# Side-chain replacements in a nanobody against a regulator of nucleoside diphosphate kinase

The target is the regulator of nucleoside diphosphate kinase from Algoriphagus, possibly one domain of the full protein.

Target sequence: MKLQLKESDYLIIRSLITNSKTQIPLNEKLKLEEEIQKSRIIKDRNFPPDVVCLGCRVEILDLNSMIKNTLIIVLPEEARIKEQKVSLFAPLAIALLGEKEGQIIQWKVQRGTLRLKIIKVEQAVD

Starting nanobody: EVQLVESGGGLVQAGGSLRLSCVASGIDFSSYQLAWYRQPPGNERDWVATISADETYYADSVKGRFTVSRDNAKNTLYLQMNSLEPEDTATYYCWDLLNLIWGQGTLVTVSS

This is the structural model for those sequences.
């Protein structure tokens, strides 16, 4: 299934991953490049309000452990773990980006497969 | 940097008790939810218990015998294990979903 990427997010991500000074682990860079190539780019004014994008506050439920967490997806330089601000390049953020509220996503992590339900998406209101 | 360190494992006889600790650093513990998992020898990791705000959740296999709790002032998650059985032998891990990290684990061996 294709990611739905907000056009402004796509441009920011492309700028960051093509910049030689950007520090991103190789595996995450390759995954993000692949997903961007497959994604449907949506103009900002048409972007659905229930899809995860940069700046979103996202509530997730881990269906295996019943853990609920809330995170805010931010630019790498804005990441602050104590405030639950997770870098756009973190594996969890990459897995959530472009996914829709109510969806269950699965992906392989060390020592298993995560099954996460996206409970709530709150896009930034600036 | 987020780190999870488990401790308190050891050798205990069946019917005994043991208390495990997981010290978390680099997070605001009061707003995080953590879980205990265990990995029996030769098997996959199984969920054991979760503490969510003031609510707790347990796998059926440990209900009534295990109690999860936390001390937010010490950034520590606890697992009190009572009435231990040989089938509880495993390496016990705490899990942080937000950062996708496991601790290094603490081995519990229950002898008959």
């Amino acid at each position: 299934m294709k990611l739905q990427l907000k056009e402004s997010d796509y441009l920011i991500i492309r700028s960051l991953i093509t910049n030689s000074k950007t520090q991103i682990p190789l595996n995450e860079k390759l995954k993000l490049e692949e997903e961007i190539q497959k994604s449907r780019i949506i103009k900002d004014r048409n972007f659905p309000p229930d899809v995860v994008c940069l700046g979103c506050r996202v509530e997730i439920l881990d269906l295996n452990s019943m853990i609920k967490n809330t995170l805010i997806i931010v630019l790498p330089e804005e990441a602050r773990i104590k405030e639950q601000k997770v870098s756009l390049f973190a594996p969890l953020a990459i897995a959530l980006l472009g996914e829709k509220e109510g969806q269950i996503i699965q992906w392989k992590v060390q020592r298993g497969t995560l099954r996460l339900k996206i409970i709530k998406v709150e896009q930034a209101v600036d | 940097e987020v780190q999870l360190v488990e401790s308190g494992g050891g050798l205990v006889q069946a019917g005994g008790s043991l208390r495990l600790s997981c010290v978390a650093s680099g997070i605001d513990f009061s707003s995080y939810q953590l879980a205990w998992y265990r990995q029996p020898p030769g098997n996959e990791r199984d969920w054991v218990a979760t503490i969510s705000a003031d609510e707790t959740y347990y796998a059926d296999s440990v209900k009534g015998r295990f109690t999860v709790s936390r001390d937010n002032a010490k950034n520590t998650l606890y697992l009190q294990m009572n009435s231990l059985e040989p089938e509880d032998t495993a390496t016990y891990y705490c899990w942080d979903l937000l950062n996708l990290i496991w601790g290094q684990g603490t081995l519990v061996t229950v002898s008959s």

The site spans several strands, their neighbouring loops and a short stretch of helix. Target Ile60, Leu71, Val86, Pro91, Leu92, Trp107, Leu114 and Leu116 form a hydrophobic surface that meets the nanobody's CDR3. CDR1 initially reaches target Ile81 and Gln84, while framework residues lie near Ser65, Ile67 and Arg111.

All structures and binding outcomes here come from a structure prediction model, with nothing measured in an assay. Numbering is sequential along each chain and follows no antibody scheme. Replacements are always in the nanobody, and each mutant is compared with its parent, the best design up to that point.

## Mutant 1

The replacements are Ser31 to Pro, Gln33 to Ser and Leu100 to Ile. Ser31 makes a backbone hydrogen bond to target Gln84, Gln33 touches Ile67 and Lys68 and bonds to the latter's backbone, and Leu100 rests against Pro91, Leu92 and Trp107.

The combination is predicted to be neutral, and the parent stays. The nanobody shifts, with Pro31 meeting target Lys82, Ser33 bonding to Asn69 and Ile100 keeping only Leu92. Gains and losses may cancel.

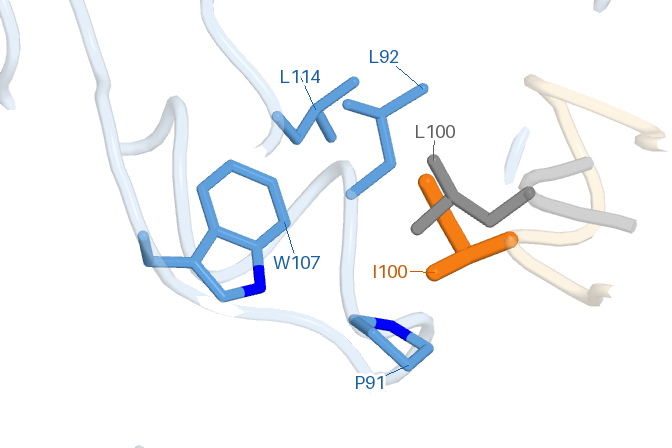
Leu100 to Ile beside target Pro91, Leu92 and Trp107, with the old side chain gray, the new one orange and target residues blue. These views use one predicted model apiece and draw its polar contacts as dashes; the discussion ignores those that don't recur across predictions.

## Mutant 2

This mutant pairs Thr50 to Trp with Leu100 to Phe. Thr50, in CDR2, touches target Ile67 and bonds to the backbone of Ser65, while Leu100 lies against Pro91, Leu92 and Trp107.

Predicted affinity decreases sharply, and the model finds no reliable placement for the nanobody. Both new side chains are bulkier, so crowding is plausible, but either could be responsible.

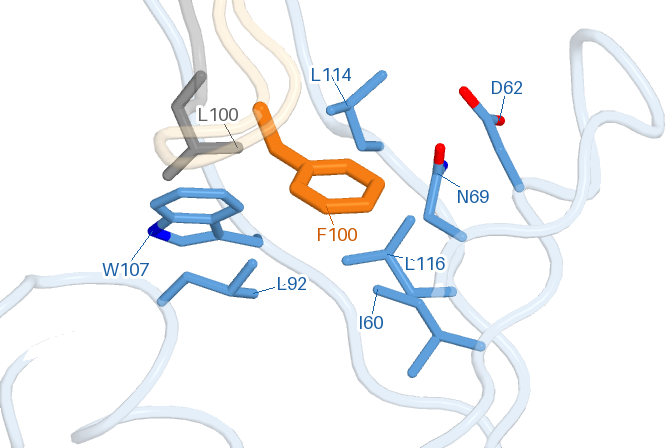
Leu100 to Phe, with target Leu92, Trp107, Leu114 and Leu116.

## Mutant 3

The single replacement is Leu98 to Ser, at a CDR3 residue that contacts target Asn69, Leu71, Gln84 and Val86.

It is predicted to be strongly deleterious, leaving no well-defined complex. A small, polar serine probably cannot cover the hydrophobic surface that leucine buries.

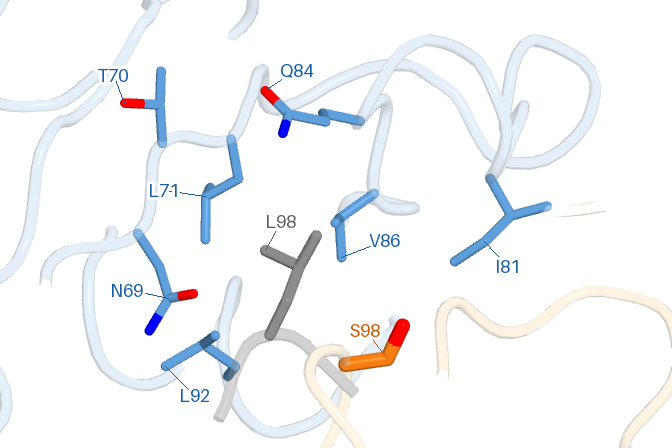
Leu98 to Ser, with target Asn69, Leu71, Gln84 and Val86.

## Mutant 4

Ser31 to Pro now appears alone, at the residue whose backbone bonds to target Gln84.

Predicted affinity increases greatly, and this mutant becomes the parent. The nanobody settles differently: Pro31 touches target Ile81, and Tyr32 leaves Gln84 to lie against Asn69 and Ile81 and bond to the Thr70 backbone. In this arrangement, nanobody Gln33 bonds to target Asn69, and Leu98 contacts Val86 and Ala90 while forming a backbone-to-backbone hydrogen bond with Leu92.

Proline restricts the backbone and may shape CDR1 for a better fit. It brought no net gain in mutant 1, so the accompanying replacements there probably offset it.

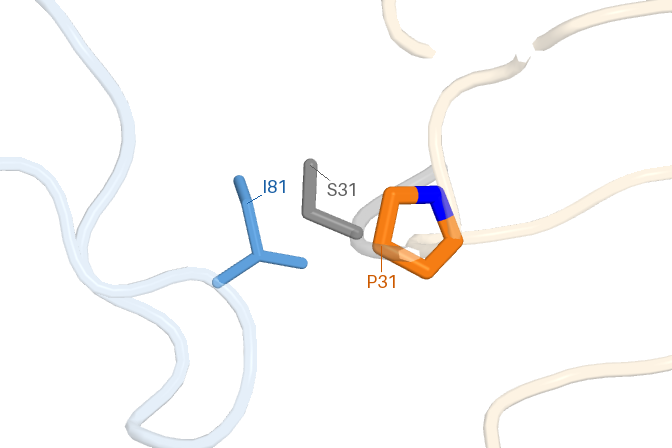
Ser31 to Pro near target Ile81, with the old binder superimposed on the new pose.

## Mutant 5

Here Gln33 to Trp joins Leu98 to Met and Asn99 to Trp. Gln33 bonds to target Asn69, Leu98 contacts Val86, Ala90 and Leu92, and Asn99 only grazes Pro91.

Together they are expected to reduce affinity. Trp33 spreads over target Asn69, Leu71, Ile81, Val86 and Leu92, Met98 trades Ala90 for Ile81, and Trp99 rests on Pro91. However, the hydrogen bond from position 33 is gone, and nanobody Tyr32 loses Asn69 and Thr70. The added hydrophobic contact may not repay these losses.

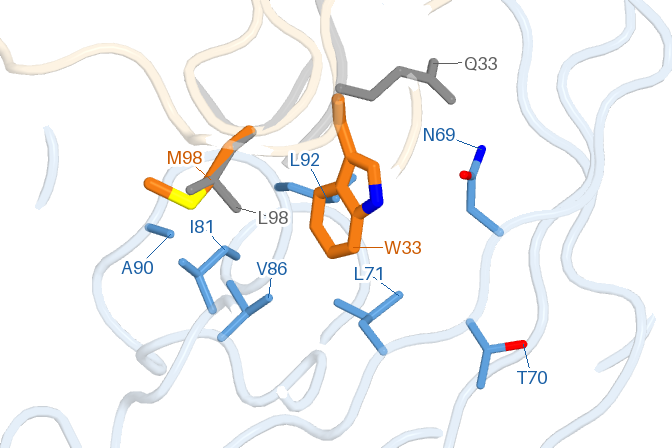
Leu98 to Met and Gln33 to Trp, with target Asn69, Leu71, Ile81, Val86 and Leu92.

## Mutant 6

Gln33 to Asn shortens by one carbon the side chain that bonds to target Asn69.

This is predicted to be harmful. Asn33 still touches Asn69 but makes no hydrogen bond. Nanobody Tyr32 again loses target Asn69 and Thr70, and Leu98 loses Ala90. With these neighbours, the shorter amide seems unable to maintain the polar contacts.

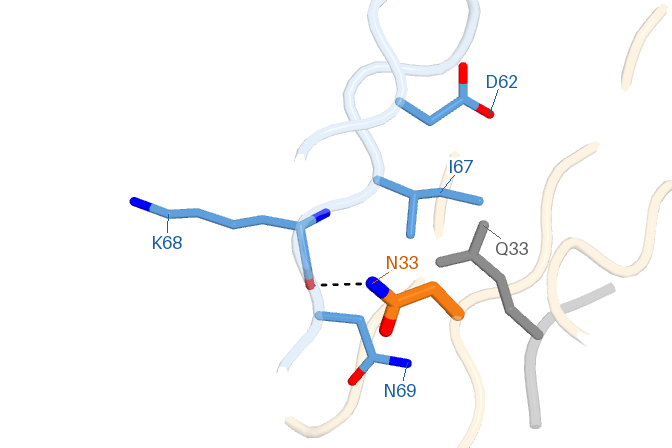
Gln33 to Asn, with target Ile67, Lys68 and Asn69.

## Mutant 7

The replacements are Pro31 to Val, Trp95 to Tyr and Leu98 to Asn. The original residues contact, respectively, target Ile81, Leu114, and the patch of Val86, Ala90 and Leu92.

A steep decrease in affinity is predicted, with no dependable binding geometry. A polar residue at 98 echoes mutant 3, though removing the proline or shrinking the ring at 95 may also contribute.

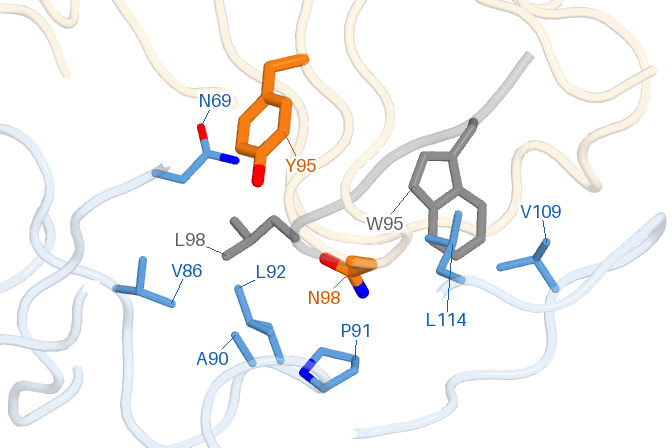
Leu98 to Asn and Trp95 to Tyr, with target Val86, Ala90, Leu92 and Leu114.

## Mutant 8

Asn99 to Arg places a long, charged side chain at a position that just brushes target Pro91.

The replacement is predicted to be harmless but no improvement, so it is not kept. Arg99 makes equally little contact and probably extends into solvent.

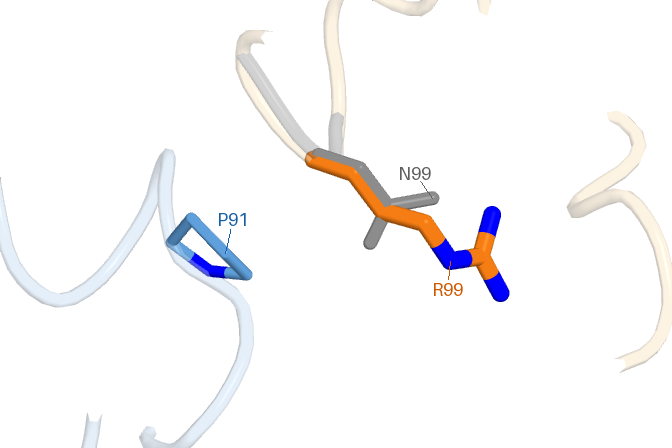
Asn99 to Arg near target Pro91.

## Mutant 9

Tyr57 to Arg exchanges a CDR2 ring that lies against target Ile67.

Predicted affinity is essentially unchanged, and the parent stands. Arg57 keeps the Ile67 contact and bonds to the backbones of target Ser65 and Met66. Nanobody Gln33 and Tyr37 gain hydrogen bonds to target Asp62 and Asn64, while Trp47 loses Ile67. Such bonds may add little, since they replace bonds to water.

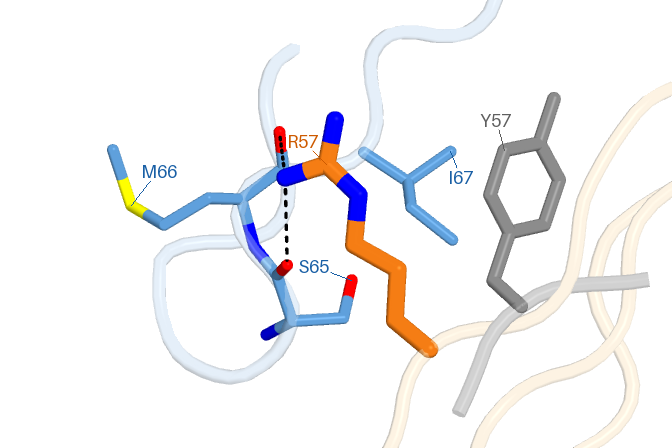
Tyr57 to Arg, with target Ser65, Met66 and Ile67.

## Mutant 10

This mutant combines Thr50 to Trp with Leu100 to Trp. Thr50 touches target Ile67, and Leu100 sits against Pro91, Leu92 and Trp107.

The pair is predicted to be severely deleterious, and the docking becomes uncertain. As in mutant 2, excess bulk is a likely cause, but the two positions cannot be separated.

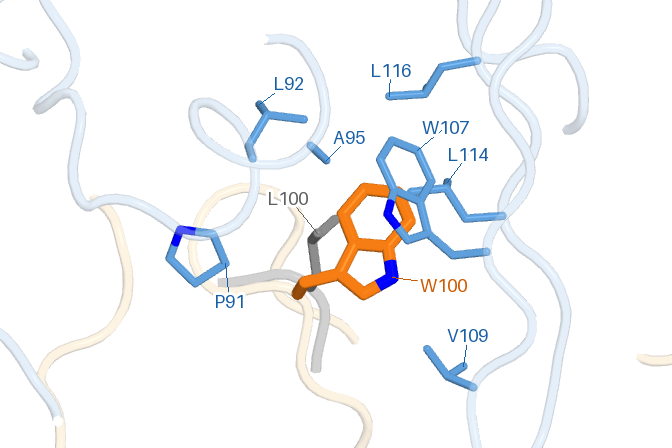
Leu100 to Trp near target Pro91, Leu92 and Trp107, with the mutant superimposed on the parent's pose.

## Mutant 11

Tyr32 to Gly comes with Leu98 to Tyr and Leu100 to Ile. Tyr32 engages target Asn69, Thr70 and Ile81. Leu98 meets Val86, Ala90 and Leu92, and Leu100 meets Pro91, Leu92 and Trp107.

These replacements are expected to reduce affinity substantially. Gly32 makes no lasting contact. Tyr98 keeps the backbone bond to target Leu92 and adds a hydrogen bond to Asn69, but nanobody Ile100 and Leu97 both lose Leu92. Removing the ring at 32 is an obvious suspect, although poorer CDR3 packing could matter too.

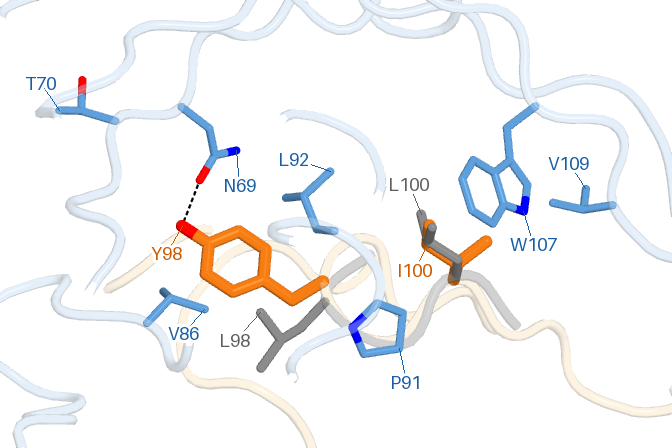
Leu98 to Tyr and Leu100 to Ile, with target Asn69, Val86, Pro91, Leu92 and Trp107.

## Mutant 12

Tyr57 to Ile puts a branched aliphatic side chain in place of the ring beside target Ile67.

Predicted affinity decreases markedly. Ile57 still touches Ile67, but nanobody Trp47 loses it, and Tyr32 loses target Thr70 and Ile81. The local contacts do not explain so large an effect. Tyrosine and arginine both reach farther and have polar tips, which may help seat the nanobody.

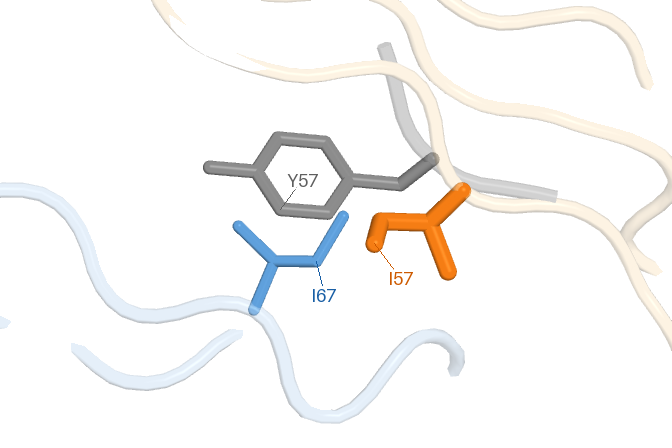
Tyr57 to Ile beside target Ile67.

## Mutant 13

The CDR1 replacements are Ser30 to Glu and Tyr32 to Trp. Ser30 has no consistent partner, while Tyr32 touches target Asn69 and Ile81 and bonds to the Thr70 backbone.

The pair is expected to enhance affinity and is carried forward as the new parent. Trp32 gives up that hydrogen bond but adds target Leu92 to its contacts, and Glu30 grazes Ile81. Nanobody Leu98 gains Ile81 as Pro31 loses it. The larger ring may fill the hydrophobic surface better, though a contribution from Glu30 cannot be excluded.

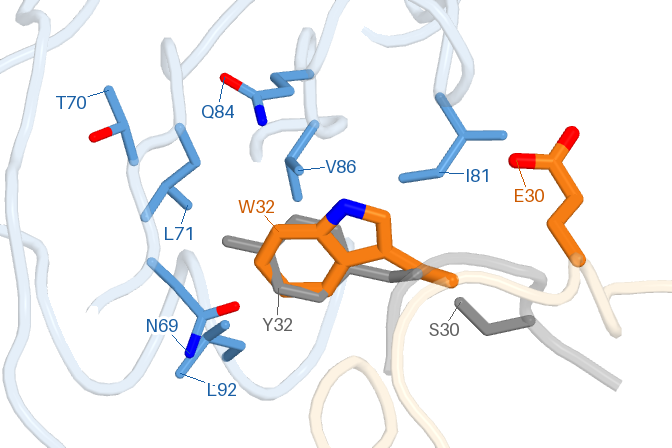
Tyr32 to Trp and Ser30 to Glu, with target Asn69, Thr70, Ile81 and Leu92.

## Mutant 14

Tyr57 to Gln is paired with Leu98 to Ser. Tyr57 rests on target Ile67, and Leu98 now contacts Ile81, Val86, Ala90 and Leu92.

The result is predicted to be very harmful, with no convincing complex. Ser98 alone had this effect in mutant 3, so little can be concluded about Gln57.

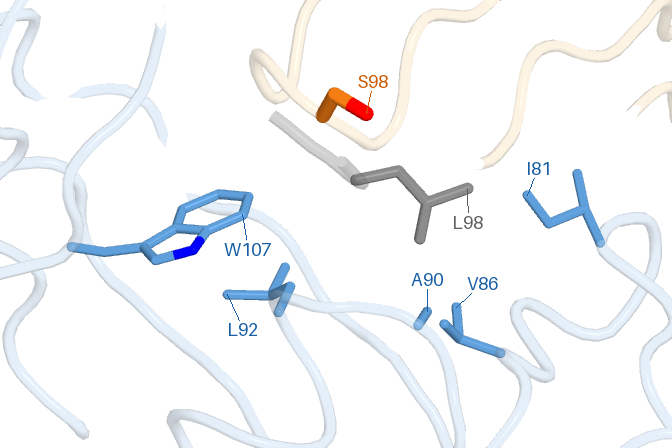
Leu98 to Ser, with target Ile81, Val86, Ala90 and Leu92.

## Mutant 15

Trp32 to Phe shrinks the ring that lies against target Asn69, Ile81 and Leu92.

The replacement is predicted to be neutral, and Trp32 stays. Phe32 keeps all three partners and adds Leu71 and Val86. Nanobody Ser52 gains a hydrogen bond to target Asn69, while Leu98 loses Ile81. Aromatic packing therefore seems to matter more here than the ring's ability to hydrogen bond.

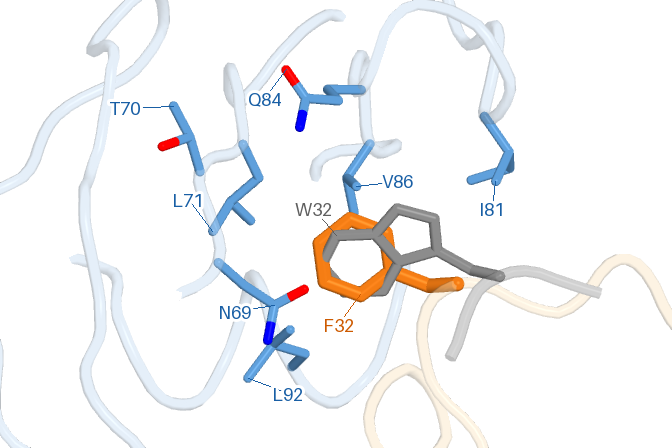
Trp32 to Phe, with target Asn69, Leu71, Ile81, Val86 and Leu92.

## Mutant 16

The replacements are Leu98 to Met and Leu100 to Trp. These leucines flank target Leu92, the first also touching Ile81, Val86 and Ala90, the second Pro91 and Trp107.

Predicted affinity decreases drastically, and no placement is trustworthy. Met98 allowed a defined complex in mutant 5, whereas every mutant with a ring at 100 lacks one. That points toward Trp100 without isolating it.

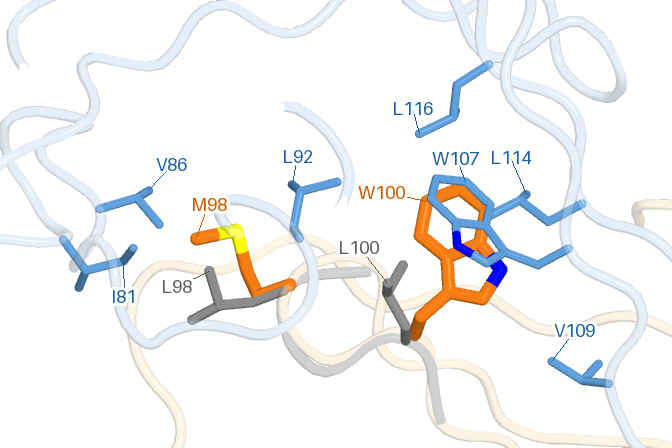
Leu100 to Trp and Leu98 to Met near target Val86, Leu92 and Trp107, with the mutant superimposed on the parent's pose.

## Mutant 17

Gln33 to Asn is combined with Ala53 to Leu and Thr56 to Leu. Gln33 bonds to target Asn69, while the two CDR2 residues make no persistent contact.

The combination is predicted to be beneficial and becomes the parent. Leu53 reaches target Ile81 and Gln84, and Leu56 remains out of contact. Unlike in mutant 6, Asn33 holds the hydrogen bond to Asn69. Nanobody Ser52 bonds to Asn69 as well, and Trp32 adds Leu71. The new packing by Leu53 is a plausible source of the gain, but no replacement can be credited individually.

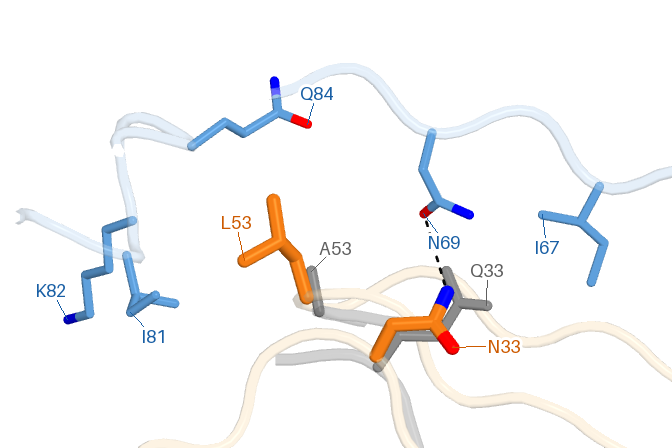
Gln33 to Asn and Ala53 to Leu, with target Asn69, Ile81 and Gln84.

## The resulting design

Mutant 17 is the best design overall, with a confidently modelled interface and a predicted affinity far above the starting nanobody's. It carries Ser30 to Glu, Ser31 to Pro, Tyr32 to Trp, Gln33 to Asn, Ala53 to Leu and Thr56 to Leu.

Final sequence: EVQLVESGGGLVQAGGSLRLSCVASGIDFEPWNLAWYRQPPGNERDWVATISLDELYYADSVKGRFTVSRDNAKNTLYLQMNSLEPEDTATYYCWDLLNLIWGQGTLVTVSS

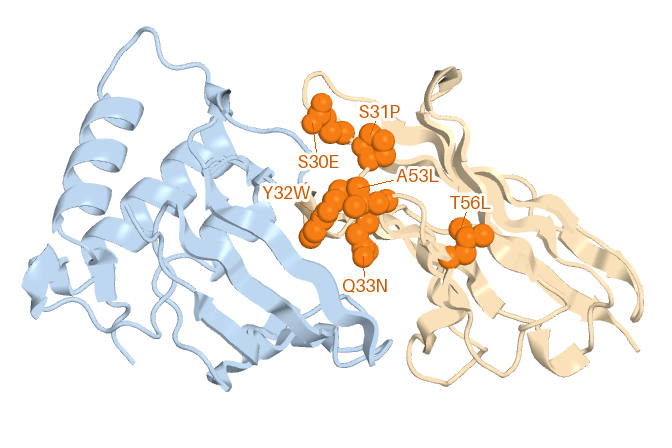
The whole final complex, with the target pale blue, the nanobody pale orange and side chains that differ from the start as orange spheres.

## What this target wants

The predictions favor a hydrophobic CDR3 wrapped around target Leu92. Nanobody Leu98 covers Val86 and Ala90 and bonds to the Leu92 backbone, Leu100 meets Pro91 and Trp107, and Leu97 reaches Leu116. Alongside them, nanobody Trp95 and Trp102 cover target Leu114. Position 99 is peripheral and tolerates arginine.

In CDR1, they favor proline at 31, probably for loop shape, since its direct contact disappears in later designs. Position 32 suits an aromatic ring, either tryptophan or phenylalanine, and position 33 an amide that can bond to target Asn69, with the best length apparently depending on its neighbours. In CDR2, the best design has leucine at 53 against target Ile81, and tyrosine or arginine serves at 57 beside Ile67.

The clearest things to avoid are serine at 98 and isoleucine at 57. Large rings at 50 or 100, glycine at 32 and other substitutes for Leu98 also accompany predicted losses, although only in combination with other replacements.